The site on this BTB domain-containing protein poses a mixed chemical problem: aromatic and aliphatic side chains, spread over helices and loops, lie alongside charged groups and backbone that can form hydrogen bonds. A binder, here a helical miniprotein of 64 residues, has to fit this uneven surface while competing with water for its polar groups. All structures here are computed, so every effect on binding is a prediction and not a measurement.

Target sequence: MQANNDQQQQQQLQKNRMMISNSNNNKRKKIDFCQMEIFKKFQNPYYCVISNDEYDFICHRIFIMAMSDYFRSLFDQTEDYYDYCRKKIPRIYLKQFDNHTLESFIKFAYTLRLEHDDDDSLETLEIMKKLLEFSNYINCVEMMEYLQMKMMNFHLKNEK

Starting binder: MSEIFKDEESQYLIFILAKLLEKSGLDPEKSEVEEVIDFIMKEAPVSRDEAKEILEIIREQRRQ

A model of the two together, with the target as the first chain:
Amino acid sequence: MQANNDQQQQQQLQKNRMMISNSNNNKRKKIDFCQMEIFKKFQNPYYCVISNDEYDFICHRIFIMAMSDYFRSLFDQTEDYYDYCRKKIPRIYLKQFDNHTLESFIKFAYTLRLEHDDDDSLETLEIMKKLLEFSNYINCVEMMEYLQMKMMNFHLKNEK
Amino acid sequence: MSEIFKDEESQYLIFILAKLLEKSGLDPEKSEVEEVIDFIMKEAPVSRDEAKEILEIIREQRRQ
């Protein structure tokens, strides 16, 4: 028996485990919202992941739970976890919603603003309709009221 | 200590914590003070003194 071979084997196994974990995490694109200045001193235990088939959105669960009882209930019950920084953080999978919808909601939860606040185009109106459907699905009253006000103002500006 | 909560980002965190308290069934005025402070410390990386100040700010905002 040679101790040197065992040591090299253990080191290779550790590298393989890290590579496998990273490969699984790299199958979807990642957007990390945890870079806000106010939360630079936060440690990992406050994170969550919201995903569809293409993206993993890493964010602080406090903002998501504050905006939606739907998400708050899911975080209490989820059995789906994401391995991040040696911690298991809850993951919510929402395959029916596109990337822009999920990203826009998370930005709203962090800022109470939407990406196209200054844009009155018809493309913006279609985006707002998709976000309104999502806000109703997750029961986010704040985003729903915000969108209804913006859509009413859009209509008033474009009346004939 | 109270000065550290005057910037916009801190005010937003306080707003979010107030919303979470309501969703959790904790009343910042009627619930036991220590229970509310423990909840705030659980959800945010703040000291006990900072959590007490946050609670006072939340109570003051609700009176207005």
């Amino acid at each position: 028996m040679q101790a040197n071979n065992d040591q090299q084997q253990q080191q290779q196994l550790q590298k393989n485990r890290m590579m496998i974990s990273n490969s699984n995490n790299n199958k979807r694109k990642k957007i990390d919202f945890c870079q806000m200045e106010i939360f630079k001193k936060f440690q990992n235990p406050y994170y969550c992941v919201i995903s569809n088939d293409e993206y993993d959105f890493i964010c602080h669960r406090i903002f998501i739970m504050a905006m939606s009882d739907y998400f708050r209930s899911l975080f209490d019950q989820t059995e789906d976890y994401y391995d991040y920084c040696r911690k298991k953080i809850p993951r919510i999978y929402l395959k029916q919603f596109d990337n822009h919808t999920l990203e826009s909601f998370i930005k709203f939860a962090y800022t109470l603003r939407l990406e196209h606040d200054d844009d009155d185009s018809l493309e913006t109106l279609e985006i707002m309709k998709k976000l309104l459907e999502f806000s109703n699905y997750i029961n986010c009253v704040e985003m729903m009221e915000y969108l209804q006000m913006k859509m009413m103002n859009f209509h008033l500006k474009n009346e004939k | 200590m109270s000065e550290i909560f005057k910037d916009e980002e801190s005010q937003y965190l306080i707003f979010i914590l107030a919303k979470l308290l309501e969703k959790s069934g904790l009343d910042p005025e009627k619930s036991e003070v220590e229970e509310v402070i423990d909840f705030i410390m659980k959800e945010a990386p703040v000291s006990r003194d900072e959590a007490k100040e946050i609670l006072e700010i939340i109570r003051e905002q609700r009176r207005q």

At the start, the binder's first helix makes most of the contacts. Its E9, Y12, L13 and F15 lie across target I38, F39, F63 and the stretch from A109 to L112. Binder I16, L17 and L20 cover the target helix around I62 and A66, while binder K19 and K23 form salt bridges with target E142 and D69, respectively. Farther along the chain, binder K42 meets target Y46, and binder P45 rests on target F42. Every change below is made in the binder.

Round 1 tries L17Q. Carrying it, the binder is predicted to interact far more weakly with the target than the starting design does. The leucine, in the first helix, rests against target I62. Glutamine finds no lasting partner, and binder L20 also comes off I62, although binder K19 now leans on target E142. A polar amide seems poorly suited to this nonpolar patch.

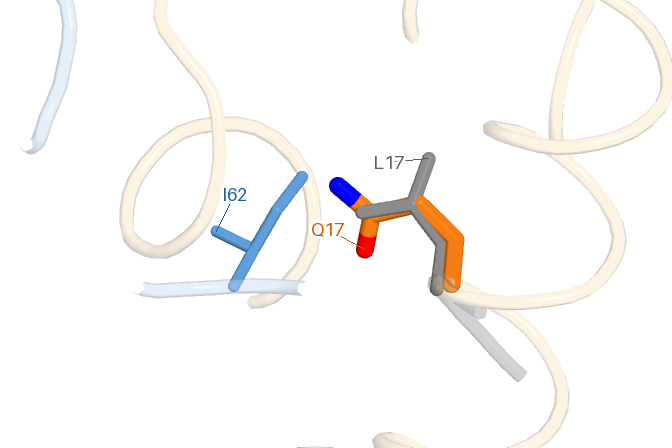
L17Q beside target I62, with the old side chain in gray, the new one in orange and the target in blue. These views use one predicted model apiece and draw its polar contacts as dashes; a bond that most other predictions lack is treated as absent in the text.

In round 2, the interaction made by the L20F+S24D variant loses much of its computed strength against the starting design. Beforehand, binder L20 covers target I62, M65 and A66, and binder S24 grazes target R72. The variant cannot be placed reliably on the target, so there are no new contacts to read. The phenyl ring may be too bulky, but its effect cannot be separated from that of the aspartate.

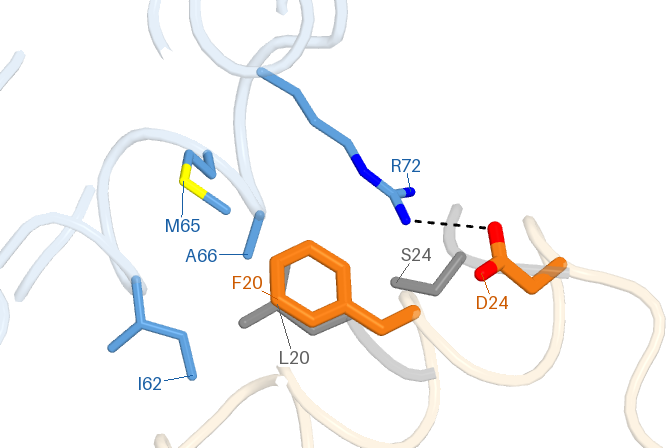
L20F+S24D with target I62, M65, A66 and R72.

Round 3 enters E43W, and the predicted effect is favorable for binding. The glutamate, in the second helix, only brushes target F42, Y46, I62 and M65. Tryptophan settles against Y46, I62 and M65, and its backbone hydrogen-bonds to target N44. The broad indole probably covers nonpolar surface where a carboxylate would be costly to bury. E43W is carried forward.

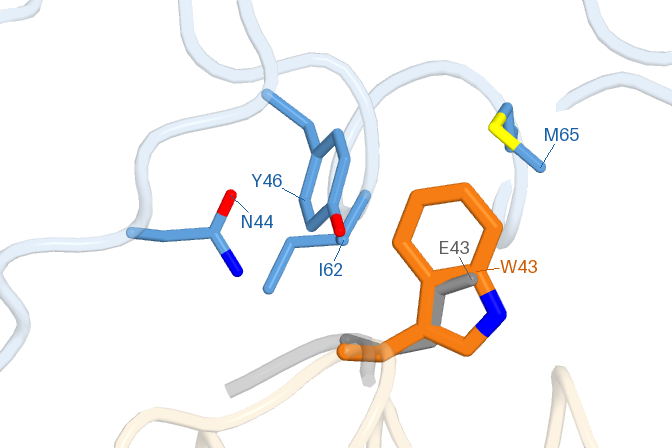
E43W with target N44, Y46, I62 and M65.

Upon L13F+F15Y in round 4, the complex is expected to form more readily than with the best design so far. Binder L13 by now touches only target F42, whereas phenylalanine reaches target F39, F42, I62 and F63. Binder position 15 stays against target L112 with either ring. Binder F5 and S10 also gain contact with target F42, and binder Y12 with target T111. A ring nestled among the target's aromatics is a plausible cause, though neither change is tested alone. Both are kept.

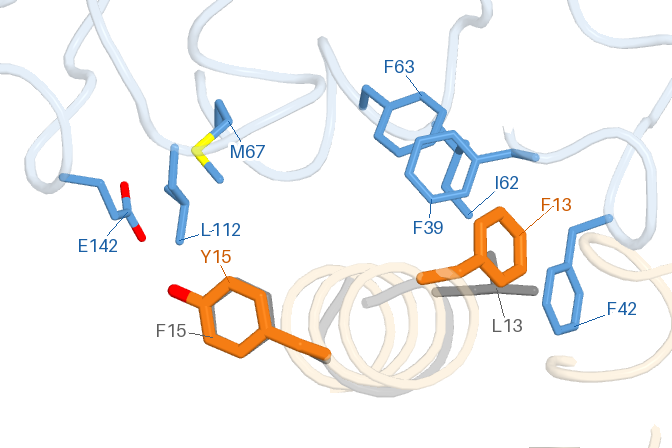
L13F+F15Y with target residues including F39, F42, I62, F63 and L112.

In round 5, Y12L leaves the modeled hold on the target looser than that of the best design so far. This first-helix tyrosine spreads over target F39, F63 and A109 through L112, and hydrogen-bonds to the backbone of A109. Leucine retains only target T111 and L112. Being shorter and lacking a hydroxyl, it apparently replaces neither the reach nor the polar bond, so Y12 stays.

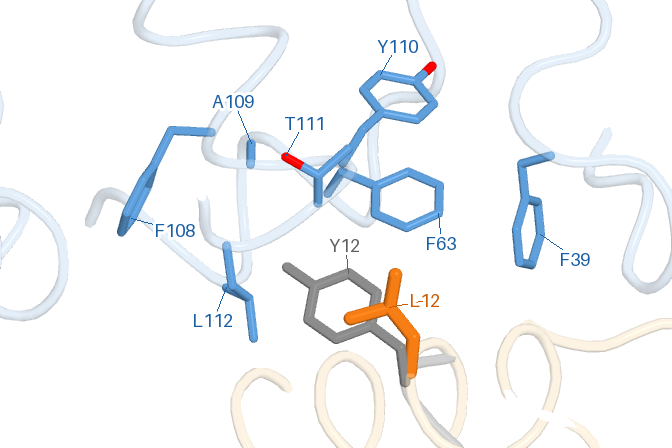
Y12L with target F39, F63 and F108 through L112.

Round 6 tries S10K+K23R, which, from what the model says, likely diminishes binding. Binder S10 hydrogen-bonds to target K41 and touches target F42. Lysine does neither, and the links from binder I4 and D7 to K41 also disappear. At binder position 23, arginine keeps the salt bridge to target D69, adds another to target E142 and bonds to the backbone of target A66. Placing a positive charge near K41 may outweigh those gains, but the pairing leaves this open. Neither change is kept.

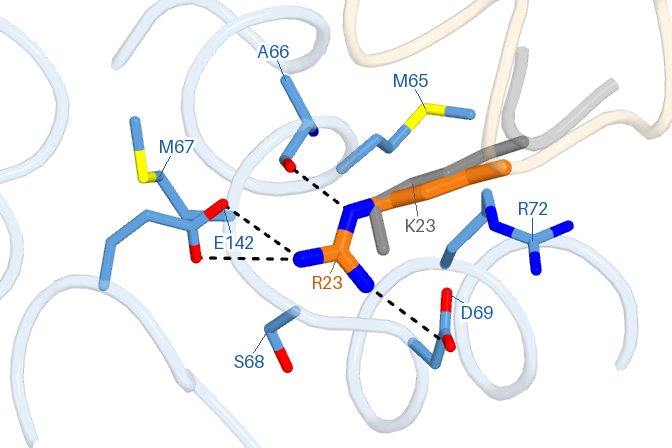
K23R with target residues including A66, D69, R72 and E142.

Carrying S10A+Q61L in round 7, the binder forms a weaker predicted interaction than the best design so far. Alanine lacks the serine hydroxyl and loses target K41 and F42. Binder I4, F5 and Y12 each give up contact too, while binder K19 picks up target M67. Position 61, in the binder's third helix, has no stable partner before or after. Loss of the serine, shared with the previous round, is the likelier cause, although it is not isolated. The pair is dropped.

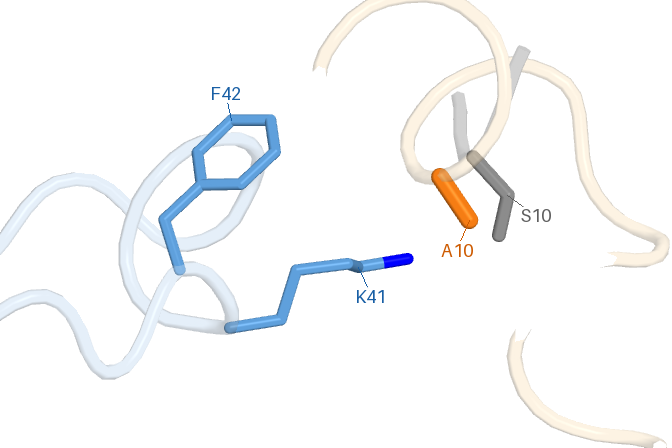
S10A with target K41 and F42.

In round 8, the interaction made by the E9L variant loses a great deal of modeled strength against the best design so far. The glutamate, early in the first helix, lies against target I38 and F39, and leucine keeps only F39. Binder I4 loses its bond to target K41, and binder F5 and S10 leave target F42. Nonpolar neighbors might seem to invite leucine, yet glutamate appears to seat this end of the binder better on the target loop. E9 remains.

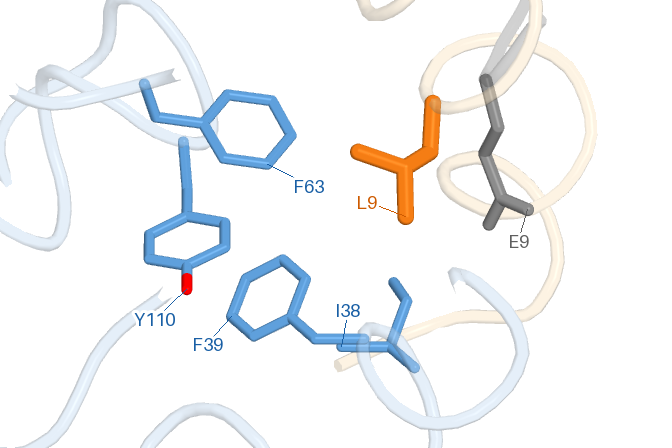
E9L with target I38, F39, F63 and Y110.

Round 9 enters Y12W, with a strongly unfavorable predicted effect on binding. Tryptophan trades the tyrosine's hydrogen bond to the backbone of target A109 for one to that of Y110. It touches target Y110 and L112 but gives up F39, F63, A109 and T111. Taken with Y12L, this suggests that the site selects for tyrosine's shape and hydroxyl placement, which a larger ring does not reproduce. The tyrosine is retained.

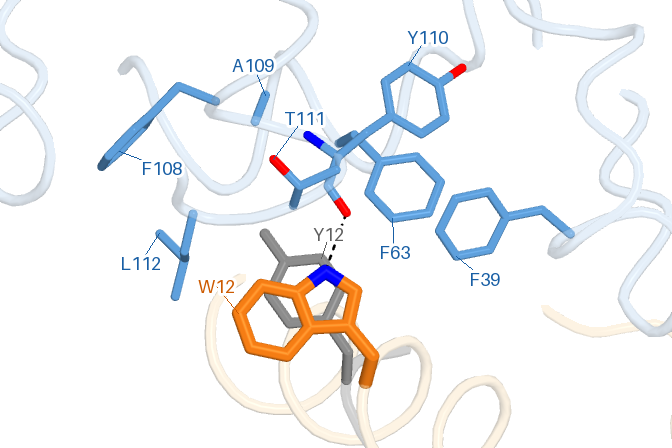
Y12W with target F39, F63 and F108 through L112.

Upon F13E in round 10, the complex is predicted to form about as readily as with the best design so far. Glutamate keeps target F42 and F63, loses F39 and I62, and hydrogen-bonds to the backbone of target N44. Contacts with target K41 and F42 are redistributed, with binder E9 and Y12 gaining as I4, F5 and D7 lose. The new bond and rearranged contacts may offset the missing ring. With no clear gain, F13 stays.

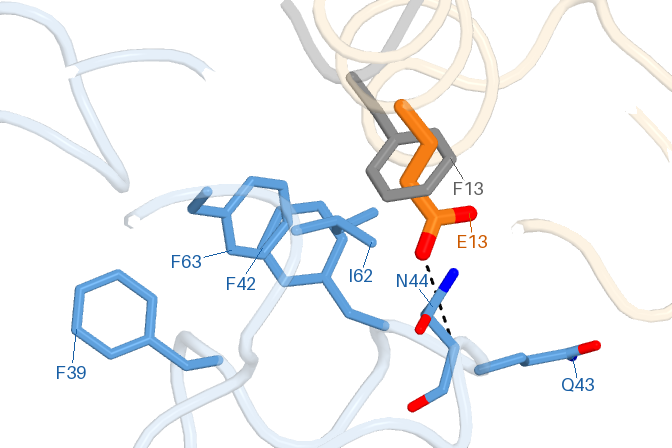
F13E with target F39, F42, Q43, N44, I62 and F63.

In round 11, L20K leaves the binder's computed hold far looser than that of the best design so far. The leucine sits on target I62, M65 and A66, whereas the lysine variant yields no trustworthy bound arrangement. Burying a charge on that nonpolar surface is presumably costly. Together with round 2, this points to a position that prefers a medium-sized aliphatic side chain, and L20 is retained.

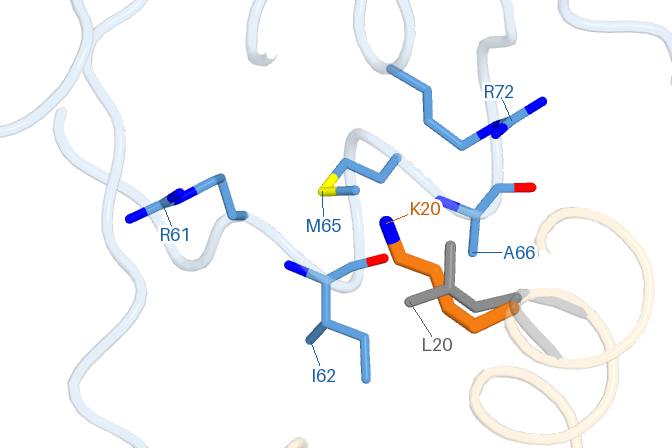
L20K, laid onto the earlier design's pose, with target R61, I62, M65, A66 and R72.

Round 12 tries F13M, which the model suggests is likely to diminish binding. Methionine holds target F42 and F63 but misses F39 and I62. Binder Y12 slips off target T111 and binder L17 off target I62, while binder E9 gains target K41. Methionine thus gives up the same packing as glutamate without adding a hydrogen bond, which may be why the two fare differently. The change is set aside.

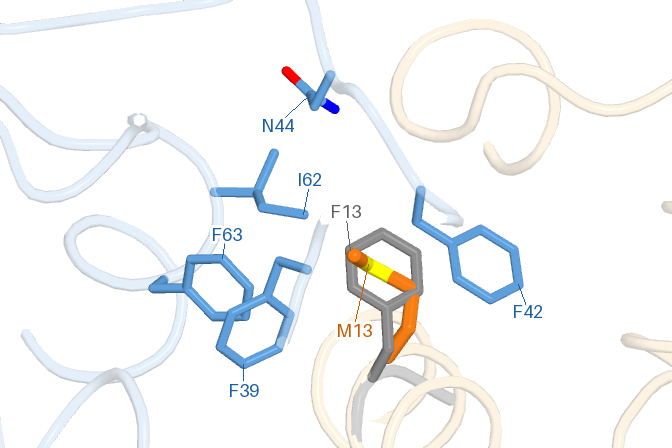
F13M with target F39, F42, N44, I62 and F63.

Carrying P45G in round 13, the binder forms a stronger predicted interaction than the best design so far. The proline, in the loop after the second helix, rests on target F42 and Q43, and glycine only skims Q43. Its neighbors, however, move in: binder A44 and V46 meet target F42, and A44 makes a backbone-to-backbone hydrogen bond with target Q43. Removing the proline ring probably frees the loop to fit more closely. P45G is carried forward.

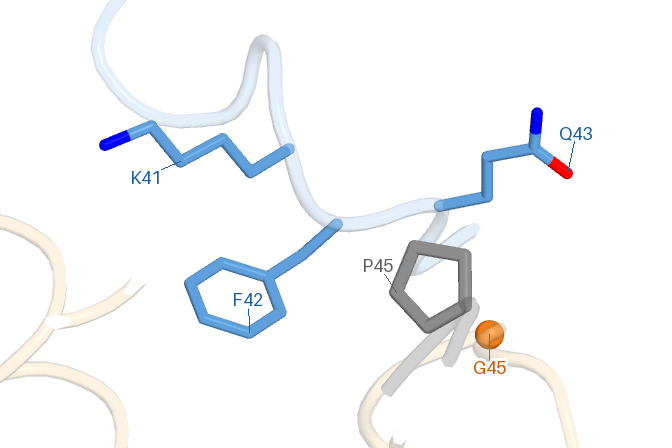
P45G with target K41, F42 and Q43.

In round 14, the computed interaction of the W43V variant loses strength sharply against the best design so far. Valine preserves the backbone bond to target N44 and the contact with target Y46, but does not reach I62 or M65. Binder I4, S10 and Y12 also lose contacts, though binder K19 gains target A66. As in round 3, the indole's value seems to lie in spanning the target's loop and helix. W43 stays.

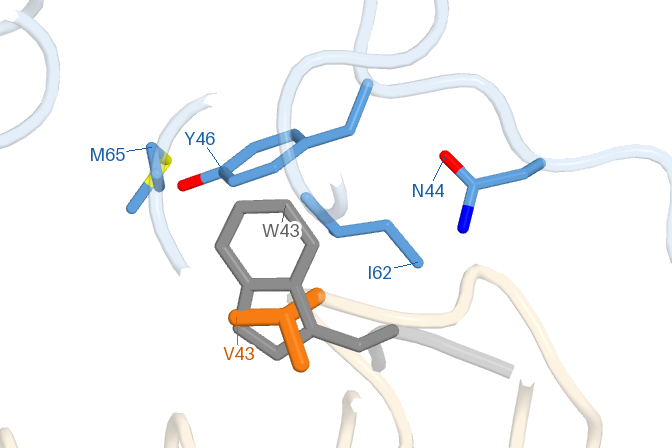
W43V with target N44, Y46, I62 and M65.

Round 15 enters I14V+K42R, and the expected effect is unfavorable for binding. Binder I14, in the first helix, has only a glancing contact with target F42, and the smaller valine has none that persists. In the second helix, binder position 42 lies against target Y46 as either lysine or arginine. These contacts do not explain the loss, and neither change is kept.

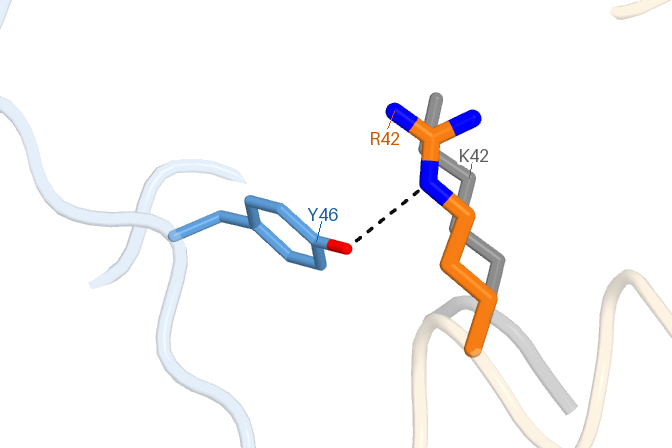
K42R beside target Y46.

Upon E8P in round 16, the modeled complex forms about as readily as with the best design so far. Neither residue engages the target steadily, and the only contact lost is between binder L17 and target I62. Proline is often tolerated near the start of a helix, which may apply here. The binder keeps E8.

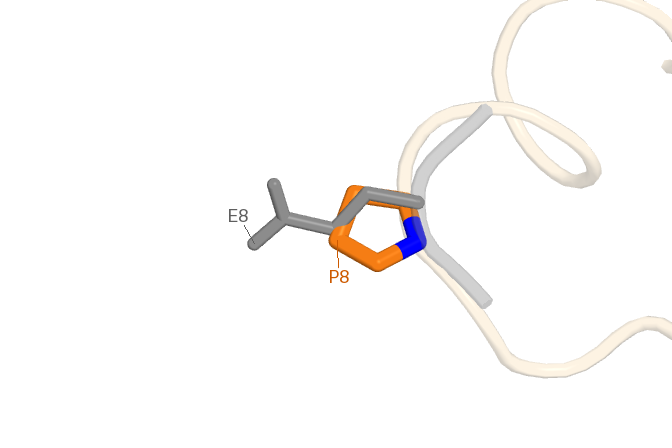
E8P, with no target residue close enough to be drawn.

In round 17, I37V leaves the predicted hold on the target about as it was. This second-helix position has no regular target partner with either side chain. Valine is branched like isoleucine and just one carbon smaller, so it probably disturbs little. The best design so far keeps I37.

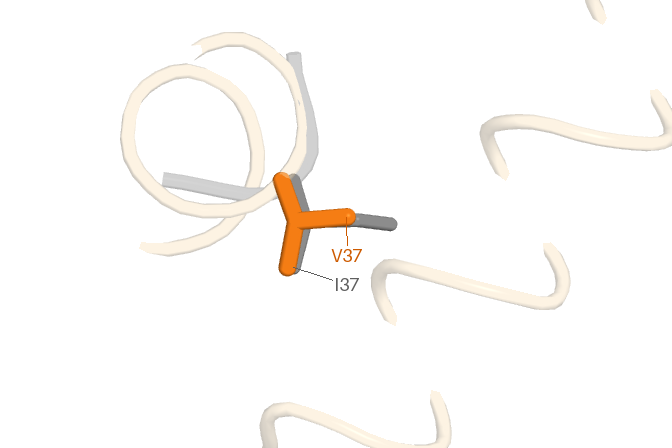
I37V, with no target residue near enough to appear.

Round 18 tries K23W, and by the model's account it likely diminishes binding. The first-helix lysine lies along target A66 and R72, forms a salt bridge with target D69 and bonds through its backbone to R72. Tryptophan keeps the packing and adds target M65, but loses both polar links. Binder K19 gains target A66 while binder L17 leaves target I62. The added nonpolar contact seems not to repay the lost charge pairing, so K23 stays.

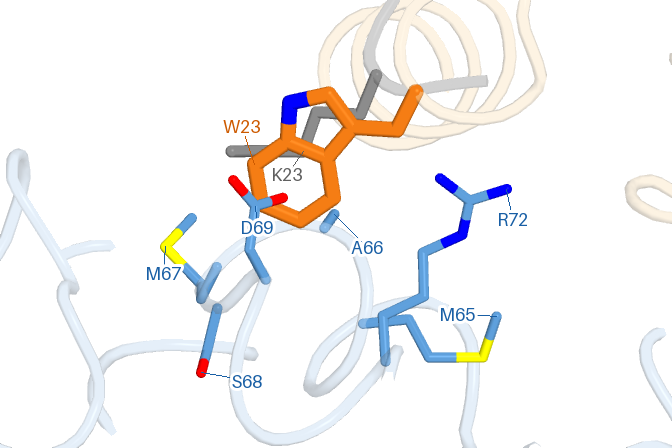
K23W with target M65 through D69, and R72.

Carrying F13Q+I14W in round 19, the binder is predicted to interact more weakly than the best design so far. Glutamine touches target F42 and I62 but loses F39 and F63, and lacks the bond to target N44 that glutamate makes. Tryptophan finds no steady partner where binder I14 grazes target F42. Binder E9 gains F42 and a salt bridge to target K41, as binder I4, F5 and D7 let go of that loop. Uncompensated loss of the phenyl ring may be responsible, though I14W could contribute. Both are discarded.

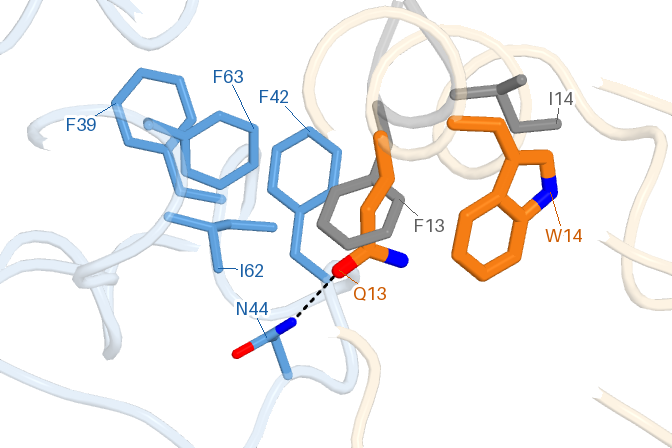
F13Q+I14W with target F39, F42, N44, I62 and F63.

The best design overall carries L13F+F15Y+E43W+P45G. It is predicted to bind far better than the starting design, and its interface is modeled with confidence.

Final binder: MSEIFKDEESQYFIYILAKLLEKSGLDPEKSEVEEVIDFIMKWAGVSRDEAKEILEIIREQRRQ

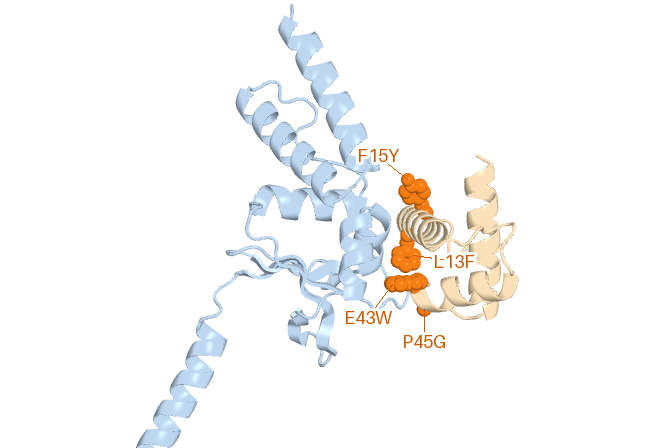
The whole final complex, with the target in pale blue, the binder in pale orange and the side chains that differ from the start as orange spheres.

The predictions favor a binder that covers the target's nonpolar surface around I62, F63, M65 and A66 with well-fitted side chains. Binder I16, L17 and L20 supply the aliphatic part, and tryptophan at binder position 43 spans from that surface to target Y46. Tyrosine is preferred at binder position 12, where it combines packing with a bond to the backbone of target A109. Phenylalanine at binder position 13, introduced along with Y15, fits among the target's aromatics, although a glutamate that bonds to the target backbone does about as well.

Around this core, the predictions favor keeping binder E9 and probably S10 against the target loop from I38 to F42, and lysine at binder position 23 opposite target D69. Binder D7 and K19 also form salt bridges, with target K41 and E142, but are never varied. Glycine is favored at binder position 45, apparently because it lets its neighbors reach target F42 and Q43. The changes to avoid are a polar side chain at binder position 17, charge and possibly extra bulk at 20, leucine or tryptophan at 12, methionine at 13, a short side chain at 43, and nonpolar replacements for E9 or K23.